# Substitutions in an antibody Fv designed against thioredoxin

## The starting design

The starting design is an antibody Fv that lays its third heavy-chain loop, CDR-H3, across thioredoxin from Gemella, a small redox protein.

Target sequence: MREITDKEFFELSKTDSVKVFDFWAPWCGPCRMLAPVLEEVAGEFSNIEFYKVNVDENQEAAGEFGIMSIPTLLIMKNGEVLEEKTGYQPKEALVELLSKF

Starting design: VH: EVQLVESGGGVVQPGRSLRLSCAASGFTFDLYLMHWVRQAPGKGLEWVAVIDSVEDNTYYADSVKGRFTISRDNSKSTLYLQMNNLRAEDTAVYYCARTIDTDVVIIGGSGLHLEYWGQGTLVTVSS VL: QSVLTQPPSVSAAPGQKVTISCSGSSSKVNLLSASWYQQLPGTAPKLLIYDGSNRPSGIPDRFSGSKSGTSATLGITGLQTGDEADYYCGTADTRTLTSVFGGGTKLTVL

Predicted starting complex, target first:
């Protein structure tokens, strides 16, 4: 999954396709557990783009969207938050959630 | 069944210390954020502190910062609040509360998804 | 000192509906993830709504949450006398890295 900056987040979140943004940090154990699950899920949804935002290096996007715990997934389209999920998510839950889009 | 039982409240003089405990049962304690919330008599709810289970990160309300310390012992399924230099305005019922969310690390306060609450323990600070 | 503003009281008759508003004093108060709590007299608070609109298991669907820009709203339909309680909204304040509650709303069922 591509790692992006705050600037790239604000640009990408406004586009017309469905996107998943993973807010994470390298020191976050649950974030590291979620990463392989997201990679697997990304392979099953070719219509959905997946990105990572490192909150240690990029604090503006997390601040703007009130992200105060990680991992947090924001699912966005056209500048709007479609879903927000906090904490570790098993594959089955993510597949069910993303199948709505 | 999920249970949270606070203890350690009582009457103390200003400037003294108290330690509150919250015994948890009926769930895997070390998966959850834990909070302390207080309510002064006849007043509304006031958030006090939060601790996560993964990194033991903590955040505090400004009114208690530097005086109160939240901590936990996951091996005993117990949450603590150390209250130092107590003031009259700290007089309240103190609740421990557990979030809905699991497997998360905090980087600030919390959205307050407080699903389970204890019955509270009364702390009275008076001379 | 509430970063979140709620009306101090609301009232309605049994069977009617009521809404309780919660508004932030700053754009840094996260109302998208607001939660709502019911506190019956002499009891601990009970979670009604989390993440703006989700109901935990066991909460009847006559309790609803909605979010709109800088505001969150709790809706209660089919009012019962047992709904007479204090209601609090809560969320994060990202400016101070804290969590906050609103001042509370007393619901009277007349």
């Amino acid at each position: 999954m591509r790692e992006i900056t705050d600037k790239e987040f604000f640009e990408l979140s406004k586009t017309d396709s469905v996107k998943v943004f993973d807010f994470w940090a390298p020191w976050c154990g649950p974030c590291r557990m979620l990463a392989p699950v997201l990679e697997e899920v990304a392979g099953e949804f070719s219509n959905i783009e997946f990105y990572k935002v490192n909150v240690d290096e990029n604090q503006e996007a997390a601040g703007e969207f009130g992200i105060m715990s990680i991992p947090t997934l924001l699912i966005m389209k056209n500048g709007e938050v479609l879903e927000e999920k906090t904490g570790y998510q098993p594959k089955e839950a993510l597949v069910e959630l993303l199948s709505k889009f | 069944e999920v249970q949270l039982v606070e203890s350690g409240g009582g009457v103390v003089q200003p400037g003294r210390s108290l330690r509150l405990s919250c015994a948890a049962s009926g769930f895997t304690f070390d998966l959850y954020l834990m909070h302390w919330v207080r309510q002064a008599p006849g007043k509304g709810l006031e958030w006090v502190a939060v601790i996560d289970s993964v990194e033991d990160n903590t955040y505090y309300a400004d009114s208690v910062k530097g005086r109160f310390t939240i901590s936990r012992d996951n091996s005993k399924s117990t949450l603590y609040l150390q209250m130092n230099n107590l003031r009259a305005e700290d007089t309240a019922v103190y609740y421990c509360a557990r979030t809905i969310d699991t497997d998360v690390v905090i980087i600030g306060g919390s959205g307050l998804h407080l699903e389970y609450w204890g019955q509270g323990t009364l702390v009275t600070v008076s001379s | 000192q509430s970063v979140l503003t709620q009306p101090p009281s609301v009232s309605a008759a049994p069977g009617q509906k009521v809404t309780i508003s919660c508004s932030g004093s700053s754009s840094k108060v996260n109302l998208l993830s607001a939660s709502w709590y019911q506190q019956l007299p002499g009891t601990a608070p009970k979670l009604l709504i989390y993440d703006g609109s989700n109901r935990p298991s066991g909460i009847p669907d006559r309790f609803s949450g909605s979010k709109s820009g800088t505001s969150a709203t709790l809706g209660i339909t089919g009012l019962q006398t047992g709904d007479e309680a204090d209601y609090y909204c809560g969320t994060a304040d990202t400016r101070t890295l804290t969590s906050v509650f609103g001042g509370g709303t007393k619901l009277t069922v007349l």

Binder residues are marked HC (heavy chain) or LC (light chain) and numbered sequentially along each chain; unmarked residues belong to the target. All structures and effects on binding here come from a model's predictions, not from measurement.

CDR-H3 makes backbone hydrogen bonds from HC Asp103 to Tyr88, HC Val105 to Ile70, and HC Ile107 and HC Gly108 to Met68. Its hydrophobic side chains rest on Trp27, Cys28, Pro30 and the loop from Ile67 to Ile70. CDR-H2 touches Trp27 and Pro30, while the light chain contacts Gly66 and Met68 and forms a salt bridge from LC Lys28 to Glu64.

Each trial is compared with the reference, the best design so far.

## Trial 1: HC Gly108→Phe

HC Gly108, in CDR-H3, hydrogen-bonds to the backbone of Met68. Were the binder to take on phenylalanine here, the predicted result would be a loss of binding. The variant has no reliable pose. A backbone lying this close to the target may leave little room for a ring, or may need glycine's flexibility.

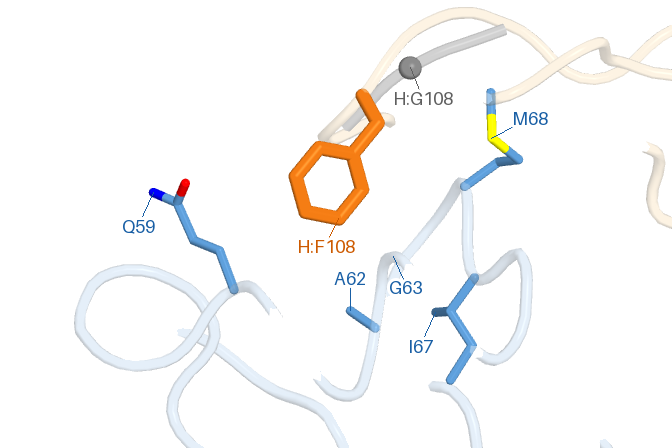
HC Gly108→Phe near Ala62, Ile67 and Met68, with the old residue gray, the new one orange and the target's residues blue. These views use one predicted model apiece and draw its polar contacts as dashes; only those that persist from model to model count as bonds in the text.

## Trial 2: HC Phe29→Asp and HC Asp101→Tyr

HC Phe29, in CDR-H1, has no lasting target contact, while HC Asp101, in CDR-H3, hydrogen-bonds to Thr86. The variant is expected to lose affinity, and the model cannot place it with confidence. Phenylalanine at this position usually anchors CDR-H1 in the antibody's core, so a charge could unsettle the loop, though the two effects are not separated.

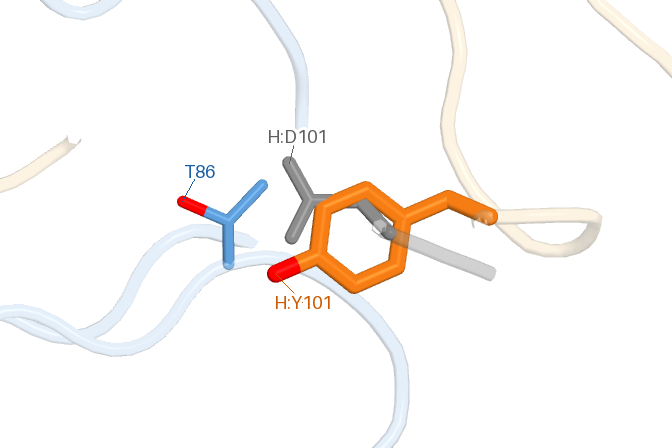
HC Asp101→Tyr beside Thr86.

## Trial 3: HC Gly108→Phe and LC Ser33→Thr

The glycine that bonds to Met68 is replaced along with LC Ser33, a CDR-L1 residue that grazes Glu84. The pair is classified as affinity-reducing in the prediction, with no dependable pose. The phenylalanine is already unfavorable alone, and the threonine does not rescue it.

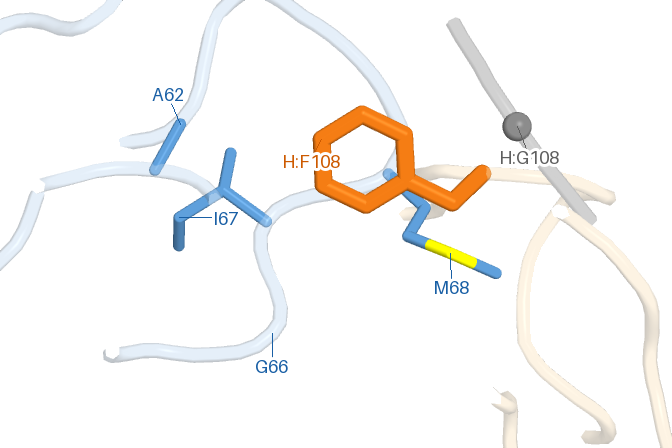
HC Gly108→Phe near Gly66, Ile67 and Met68, with the variant laid onto the earlier pose.

## Trial 4: HC Asp103→Glu and LC Thr94→Asp

HC Asp103 lies against Tyr88 and bonds to its backbone; LC Thr94, in CDR-L3, rests on Gly66 and Met68. The modelled complex binds less tightly than the reference, and its arrangement is uncertain. A longer acid may fit poorly beside Tyr88, or a new charge may suit the nonpolar Met68 badly.

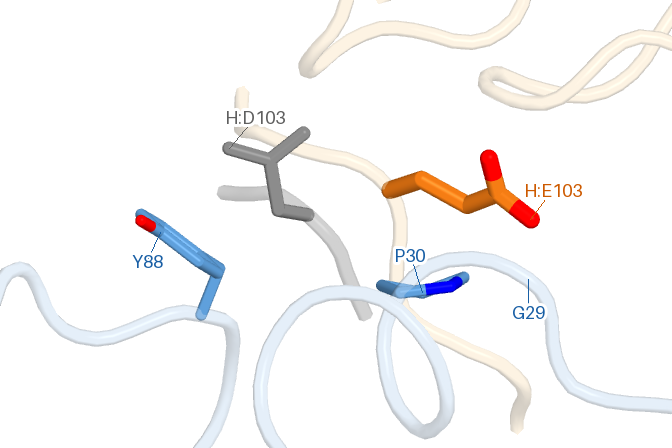
HC Asp103→Glu near Gly29, Pro30 and Tyr88.

## Trial 5: HC Gly108→Leu and LC Asp93→Pro

Both old residues meet Met68, HC Gly108 through its backbone and LC Asp93 only lightly. Predicted affinity decreases, and no convincing pose emerges. Leucine may pose the same problem as phenylalanine, although proline could also distort CDR-L3.

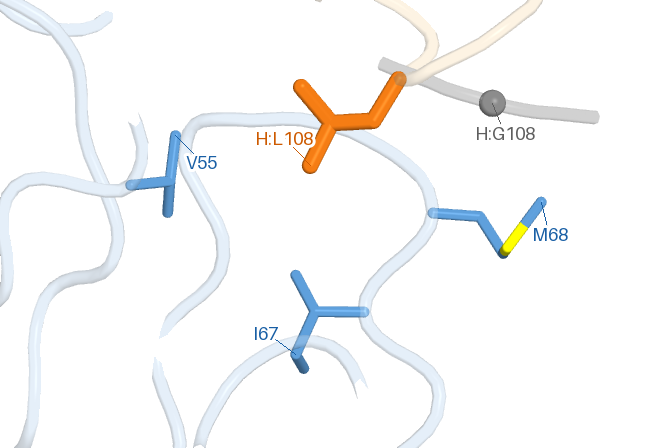
HC Gly108→Leu near Val55, Ile67 and Met68.

## Trial 6: HC Asp101→Tyr and HC Val105→Ile

HC Asp101 bonds to Thr86, while HC Val105 sits against Trp27, Cys28 and Pro30 and pairs with the backbone of Ile70. With both substitutions, the predicted result is an improvement in binding, and this variant becomes the reference.

The pose shifts. HC Tyr101 lies against Tyr88 and Pro90, whereas HC Ile105 only brushes Trp27, Met68 and Ser69. HC Thr102 gains contact with Pro30 and a backbone bond to Tyr88, and HC Asp103 bonds to Ser69. HC Val104 leaves Ser69, and HC Ile107 leaves Ile70. CDR-H3 appears to slide by about one residue into a better fit, for which neither substitution can take sole credit.

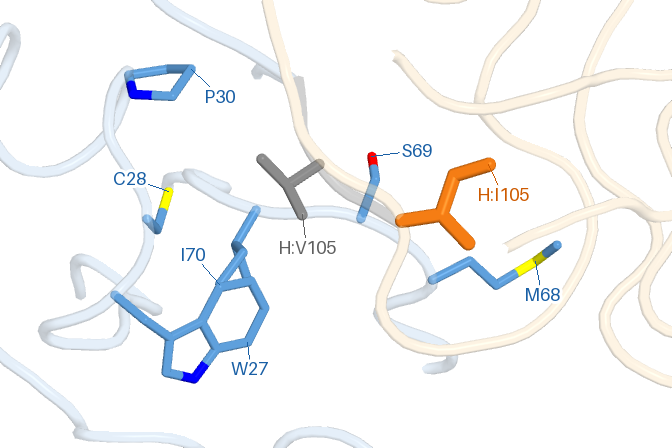
HC Val105→Ile with Trp27, Cys28, Pro30, Met68, Ser69 and Ile70.

## Trial 7: HC Tyr101→Lys

HC Tyr101 rests on Tyr88 and Pro90. The lysine variant is predicted to gain a great deal of affinity and becomes the reference.

HC Lys101 has no persistent target contact, but the pose moves again. In CDR-H1, HC Asp30 reaches Met33, and HC Leu31 meets both Met33 and Tyr88. HC Thr102 and HC Val104 lose contact with Pro30, as does HC Ile106 with Trp27. The benefit seems indirect: exchanging the ring for a flexible chain that tolerates solvent may let CDR-H1 settle onto the target.

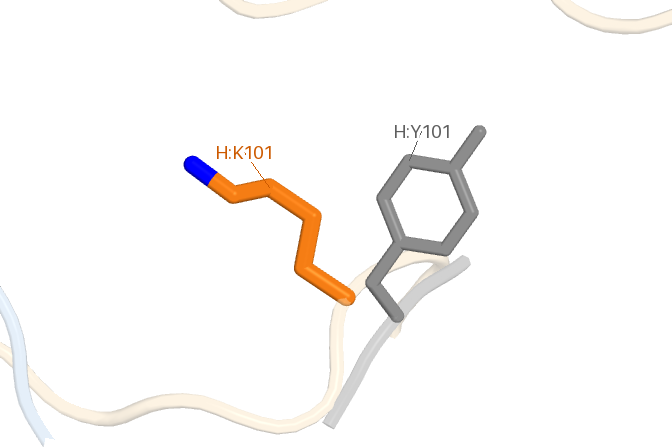
HC Tyr101→Lys, with the old binder laid onto the new pose and no target residue close enough to draw.

## Trial 8: HC Val54→Leu and HC Val104→His

HC Val54, in CDR-H2, touches Gly29 and Arg32. HC Val104 now fits against Trp27, Cys28 and Ile70 and holds the backbone bond to Ile70. The model classifies the pair as strongly affinity-reducing and finds no reliable pose. Histidine is probably too large and polar for valine's hydrophobic niche, though the leucine may contribute.

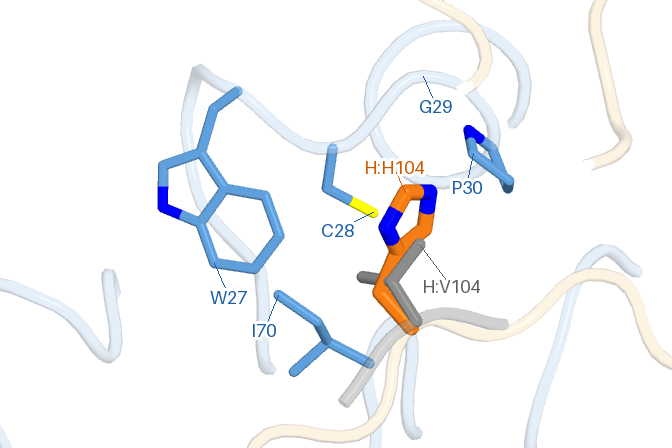
HC Val104→His among Trp27, Cys28, Gly29, Pro30 and Ile70.

## Trial 9: HC Val104→Ala and HC Ile105→Val

Both side chains shrink: HC Val104 in its niche beside Ile70, and HC Ile105, which skims Trp27, Met68 and Ser69. The complex is predicted to bind far less tightly, with no settled arrangement. Alanine may underfill the niche, and restoring valine at HC position 105 may undermine the shifted loop.

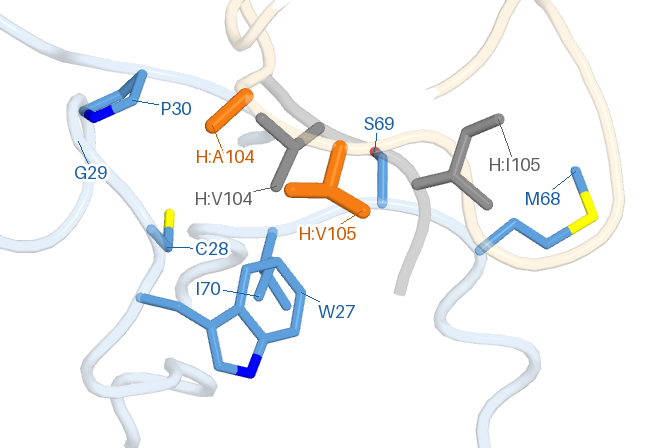
HC Val104→Ala and HC Ile105→Val near Trp27, Cys28, Pro30, Met68 and Ile70.

## Trial 10: HC Val104→Met

Here HC Val104, against Trp27, Cys28 and Ile70, changes alone. Computed affinity decreases sharply, and the binder cannot be placed confidently. Since methionine is also hydrophobic, shape seems to matter. Valine is compact, and its β-branching favors the extended backbone that pairs with Ile70.

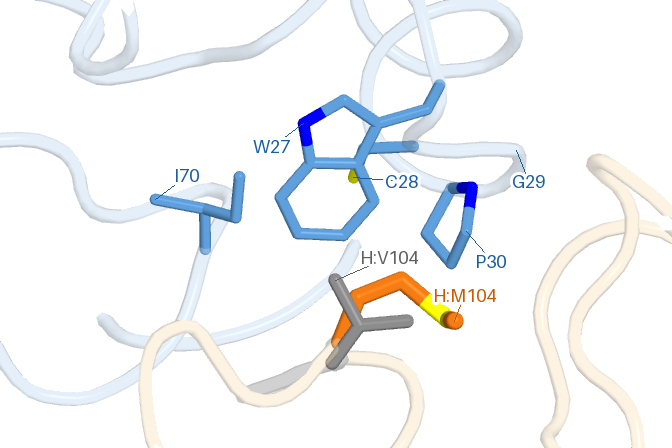
HC Val104→Met among Trp27, Cys28, Gly29, Pro30 and Ile70.

## Trial 11: HC Thr102→Trp and HC Ile106→Ser

HC Thr102 lies on Tyr88 and bonds to its backbone through both main chain and side chain. HC Ile106 contacts Val55, Ile67, Met68 and Ile70, with a backbone bond to Met68. Were the binder to take on both substitutions, the expected result would be a large loss of binding.

In the shifted pose, HC Trp102 rests on Met33 and Tyr88 without threonine's hydrogen bonds, and HC Ser106 only grazes Met68 and Ser69. HC Asp30 and HC Leu31 lose their contacts. New ones, including a salt bridge from HC Asp52 to Arg32 and a backbone bond from HC Asp103 to Tyr88, apparently cannot replace the two anchors.

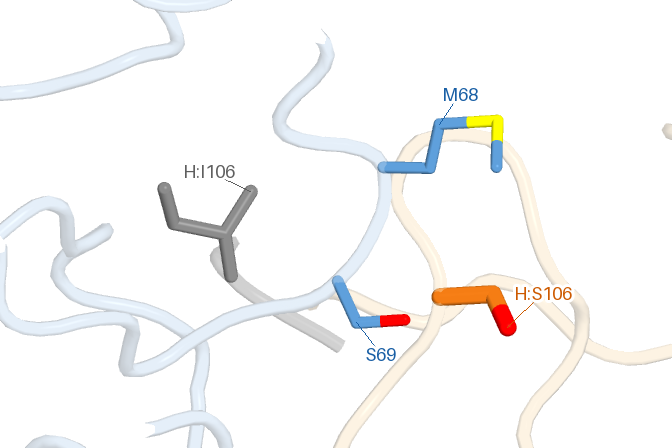
HC Ile106→Ser near Met68 and Ser69, with the old binder laid onto the new pose.

## Trial 12: HC Glu55→Leu and HC Ile105→Asn

HC Glu55, in CDR-H2, has no stable target contact in the reference, and HC Ile105 only brushes Trp27, Met68 and Ser69. The variant is predicted to gain affinity and becomes the reference.

HC Leu55 spreads over Trp27, Cys28, Gly29 and Arg32, while HC Asn105 keeps the same light contacts. HC Val54 gains Met33 and HC Val104 regains Pro30, although HC Asp30 loosens from Met33. Leucine's nonpolar surface plausibly suits this patch, but asparagine may share the credit.

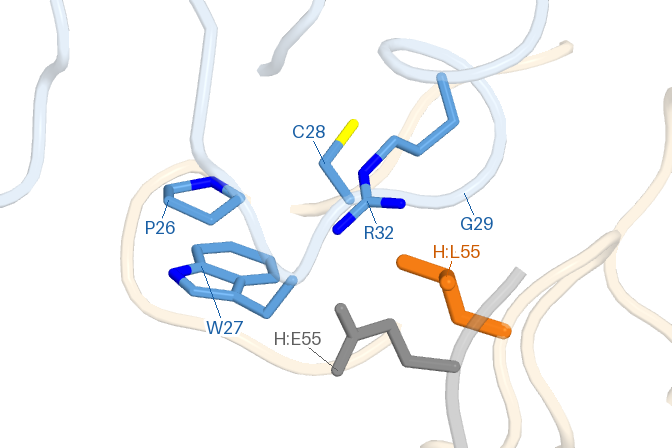
HC Glu55→Leu beside Pro26, Trp27, Cys28, Gly29 and Arg32.

## Trial 13: HC Asp30→Gly and HC Val104→Phe

HC Asp30 just reaches Met33, while HC Val104 is held among Trp27, Cys28, Pro30 and Ile70. The predicted classification is strongly affinity-reducing, with no trustworthy pose. A ring probably overfills the niche, although glycine could also loosen CDR-H1.

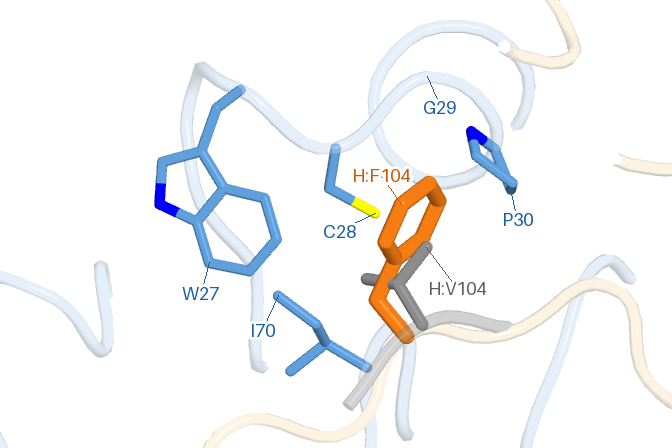
HC Val104→Phe among Trp27, Cys28, Gly29, Pro30 and Ile70.

## Trial 14: HC Leu55→Glu and HC Asn105→Val

Both positions return to their starting residues. HC Leu55 covers Trp27 through Gly29 and Arg32, and HC Asn105 lightly touches Trp27, Met68 and Ser69. The modelled complex binds much less tightly, and its pose is unresolved. Glutamate probably gives up leucine's packing, but earlier references dock with glutamate here, so the valine may matter too.

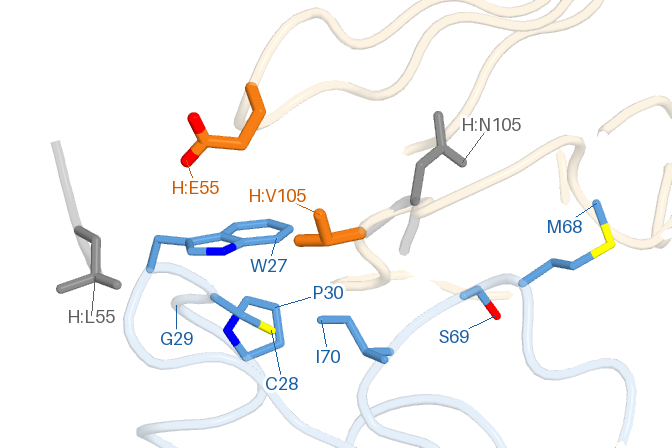
HC Leu55→Glu and HC Asn105→Val near Trp27, Cys28, Gly29, Met68 and Ser69.

## Trial 15: HC Leu55→Ala

This substitution alone trims the leucine lying over Trp27, Cys28, Gly29 and Arg32. Predicted affinity decreases greatly. HC Ala55 holds no steady contact and HC Ile106 leaves Ile70, although HC Asp56 gains a salt bridge to Arg32. Leucine's reach evidently matters more than that charge pair.

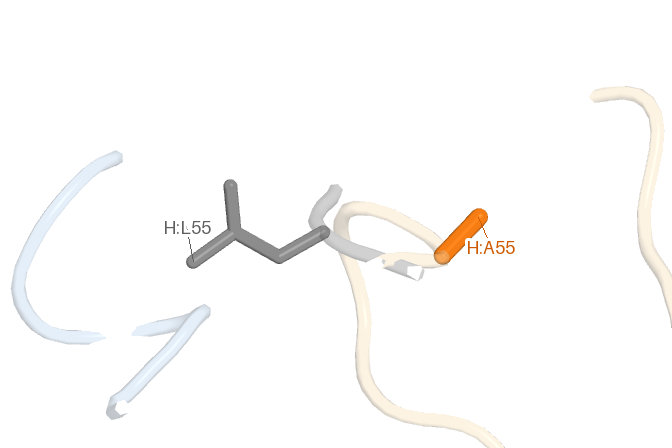
HC Leu55→Ala, with the old binder laid onto the new pose and no target residue close enough to draw.

## Trial 16: HC Asp103→Asn and HC Ile107→Val

HC Asp103 lies against Ser69 and hydrogen-bonds to it, while HC Ile107 now only skims Trp27. With these two conservative substitutions, the computed result is a large loss of binding and no reliable pose. A neutral amide may accept the bond from Ser69 less well than a carboxylate, but the cause is not isolated.

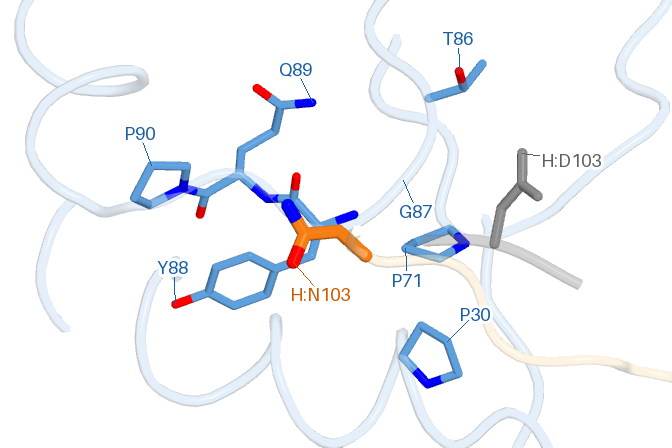
HC Asp103→Asn near Pro30, Pro71, Gly87 and Tyr88, with the variant laid onto the earlier pose.

## Trial 17: HC Asn57→Gln

HC Asn57, in CDR-H2, hydrogen-bonds to the backbone of Trp27. The glutamine variant is expected to lose much of its affinity. HC Gln57 makes no lasting contact, HC Val54 loses Gly29 and Met33, and HC Leu55 loses Cys28. One extra methylene seems to misplace the amide and so loosen the neighboring packing.

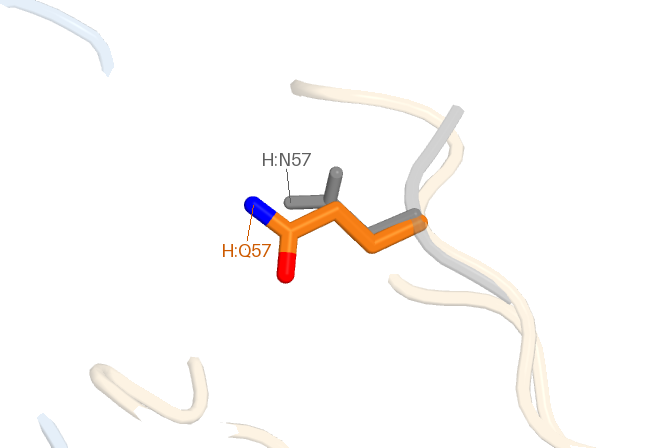
HC Asn57→Gln, with the old binder laid onto the new pose and no target residue close enough to draw.

## Trial 18: HC Val104→Pro and HC Gly108→Val

HC Val104 fills its niche and pairs with the backbone of Ile70, while HC Gly108 now only grazes Trp27. The model classifies this pair as strongly affinity-reducing and settles on no pose. Proline lacks the amide hydrogen that backbone pairing may require, and valine could restrict the loop where glycine lets it bend.

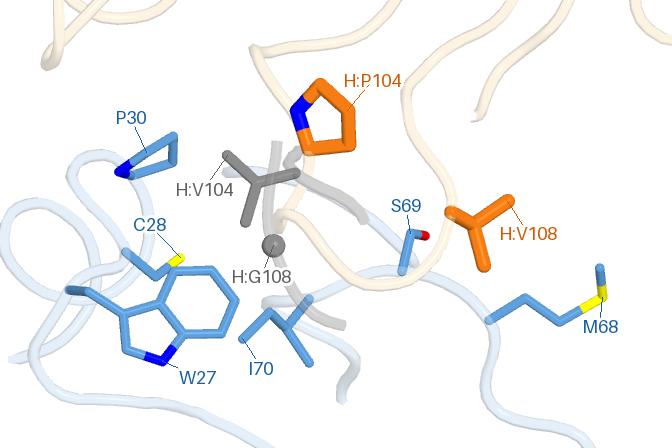
HC Val104→Pro and HC Gly108→Val near Trp27, Cys28, Pro30, Met68, Ser69 and Ile70.

## The final design

The best design overall comes from trial 12 and carries HC Glu55→Leu, HC Asp101→Lys and HC Val105→Asn relative to the start. It is predicted to bind far better than the starting design, through a confidently modelled interface made by the heavy chain.

Final design: VH: EVQLVESGGGVVQPGRSLRLSCAASGFTFDLYLMHWVRQAPGKGLEWVAVIDSVLDNTYYADSVKGRFTISRDNSKSTLYLQMNNLRAEDTAVYYCARTIKTDVNIIGGSGLHLEYWGQGTLVTVSS VL: QSVLTQPPSVSAAPGQKVTISCSGSSSKVNLLSASWYQQLPGTAPKLLIYDGSNRPSGIPDRFSGSKSGTSATLGITGLQTGDEADYYCGTADTRTLTSVFGGGTKLTVL

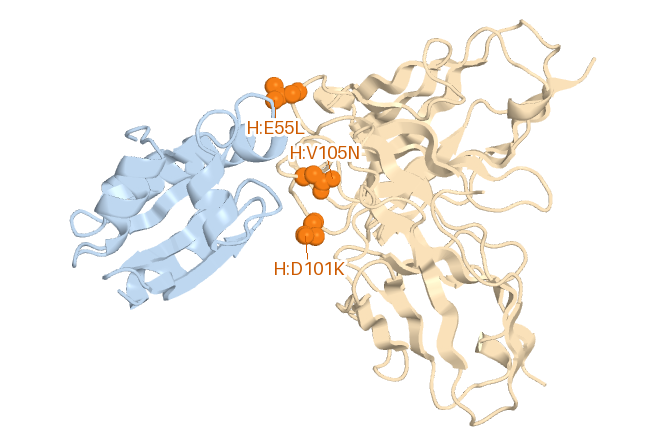
The final complex, with the target pale blue, the binder pale orange and the side chains that differ from the start as orange spheres.

## What this target wants from a binder

The predictions favor an extended CDR-H3 whose backbone pairs with Tyr88, Ile70 and Met68. HC Thr102 adds a small hydrogen-bonding side chain at Tyr88, and HC Asp103 a short acid at Ser69. Compact, branched HC Val104 fits among Trp27, Cys28, Pro30 and Ile70, while HC Ile106 covers the hydrophobic patch of Val55, Ile67, Met68 and Ile70.

Around this loop, they favor nonpolar contacts from HC Leu55 over Trp27 and Gly29, HC Val54 on Gly29 and Met33, HC Leu31 on Met33 and Tyr88, and HC Leu33 on Pro30. Short polar side chains, HC Asn57 and HC Asp52, bond to the backbone of Trp27 and Gly29. HC Lys101 and HC Asn105 make little contact and probably matter through the pose they allow.

The predictions disfavor trimming HC Leu55, lengthening HC Asn57, and trading hydrophobic packing for a salt bridge to Arg32. Every variant that replaces HC Val104 or HC Gly108 also fares worse, although only methionine at the former and phenylalanine at the latter are tested alone.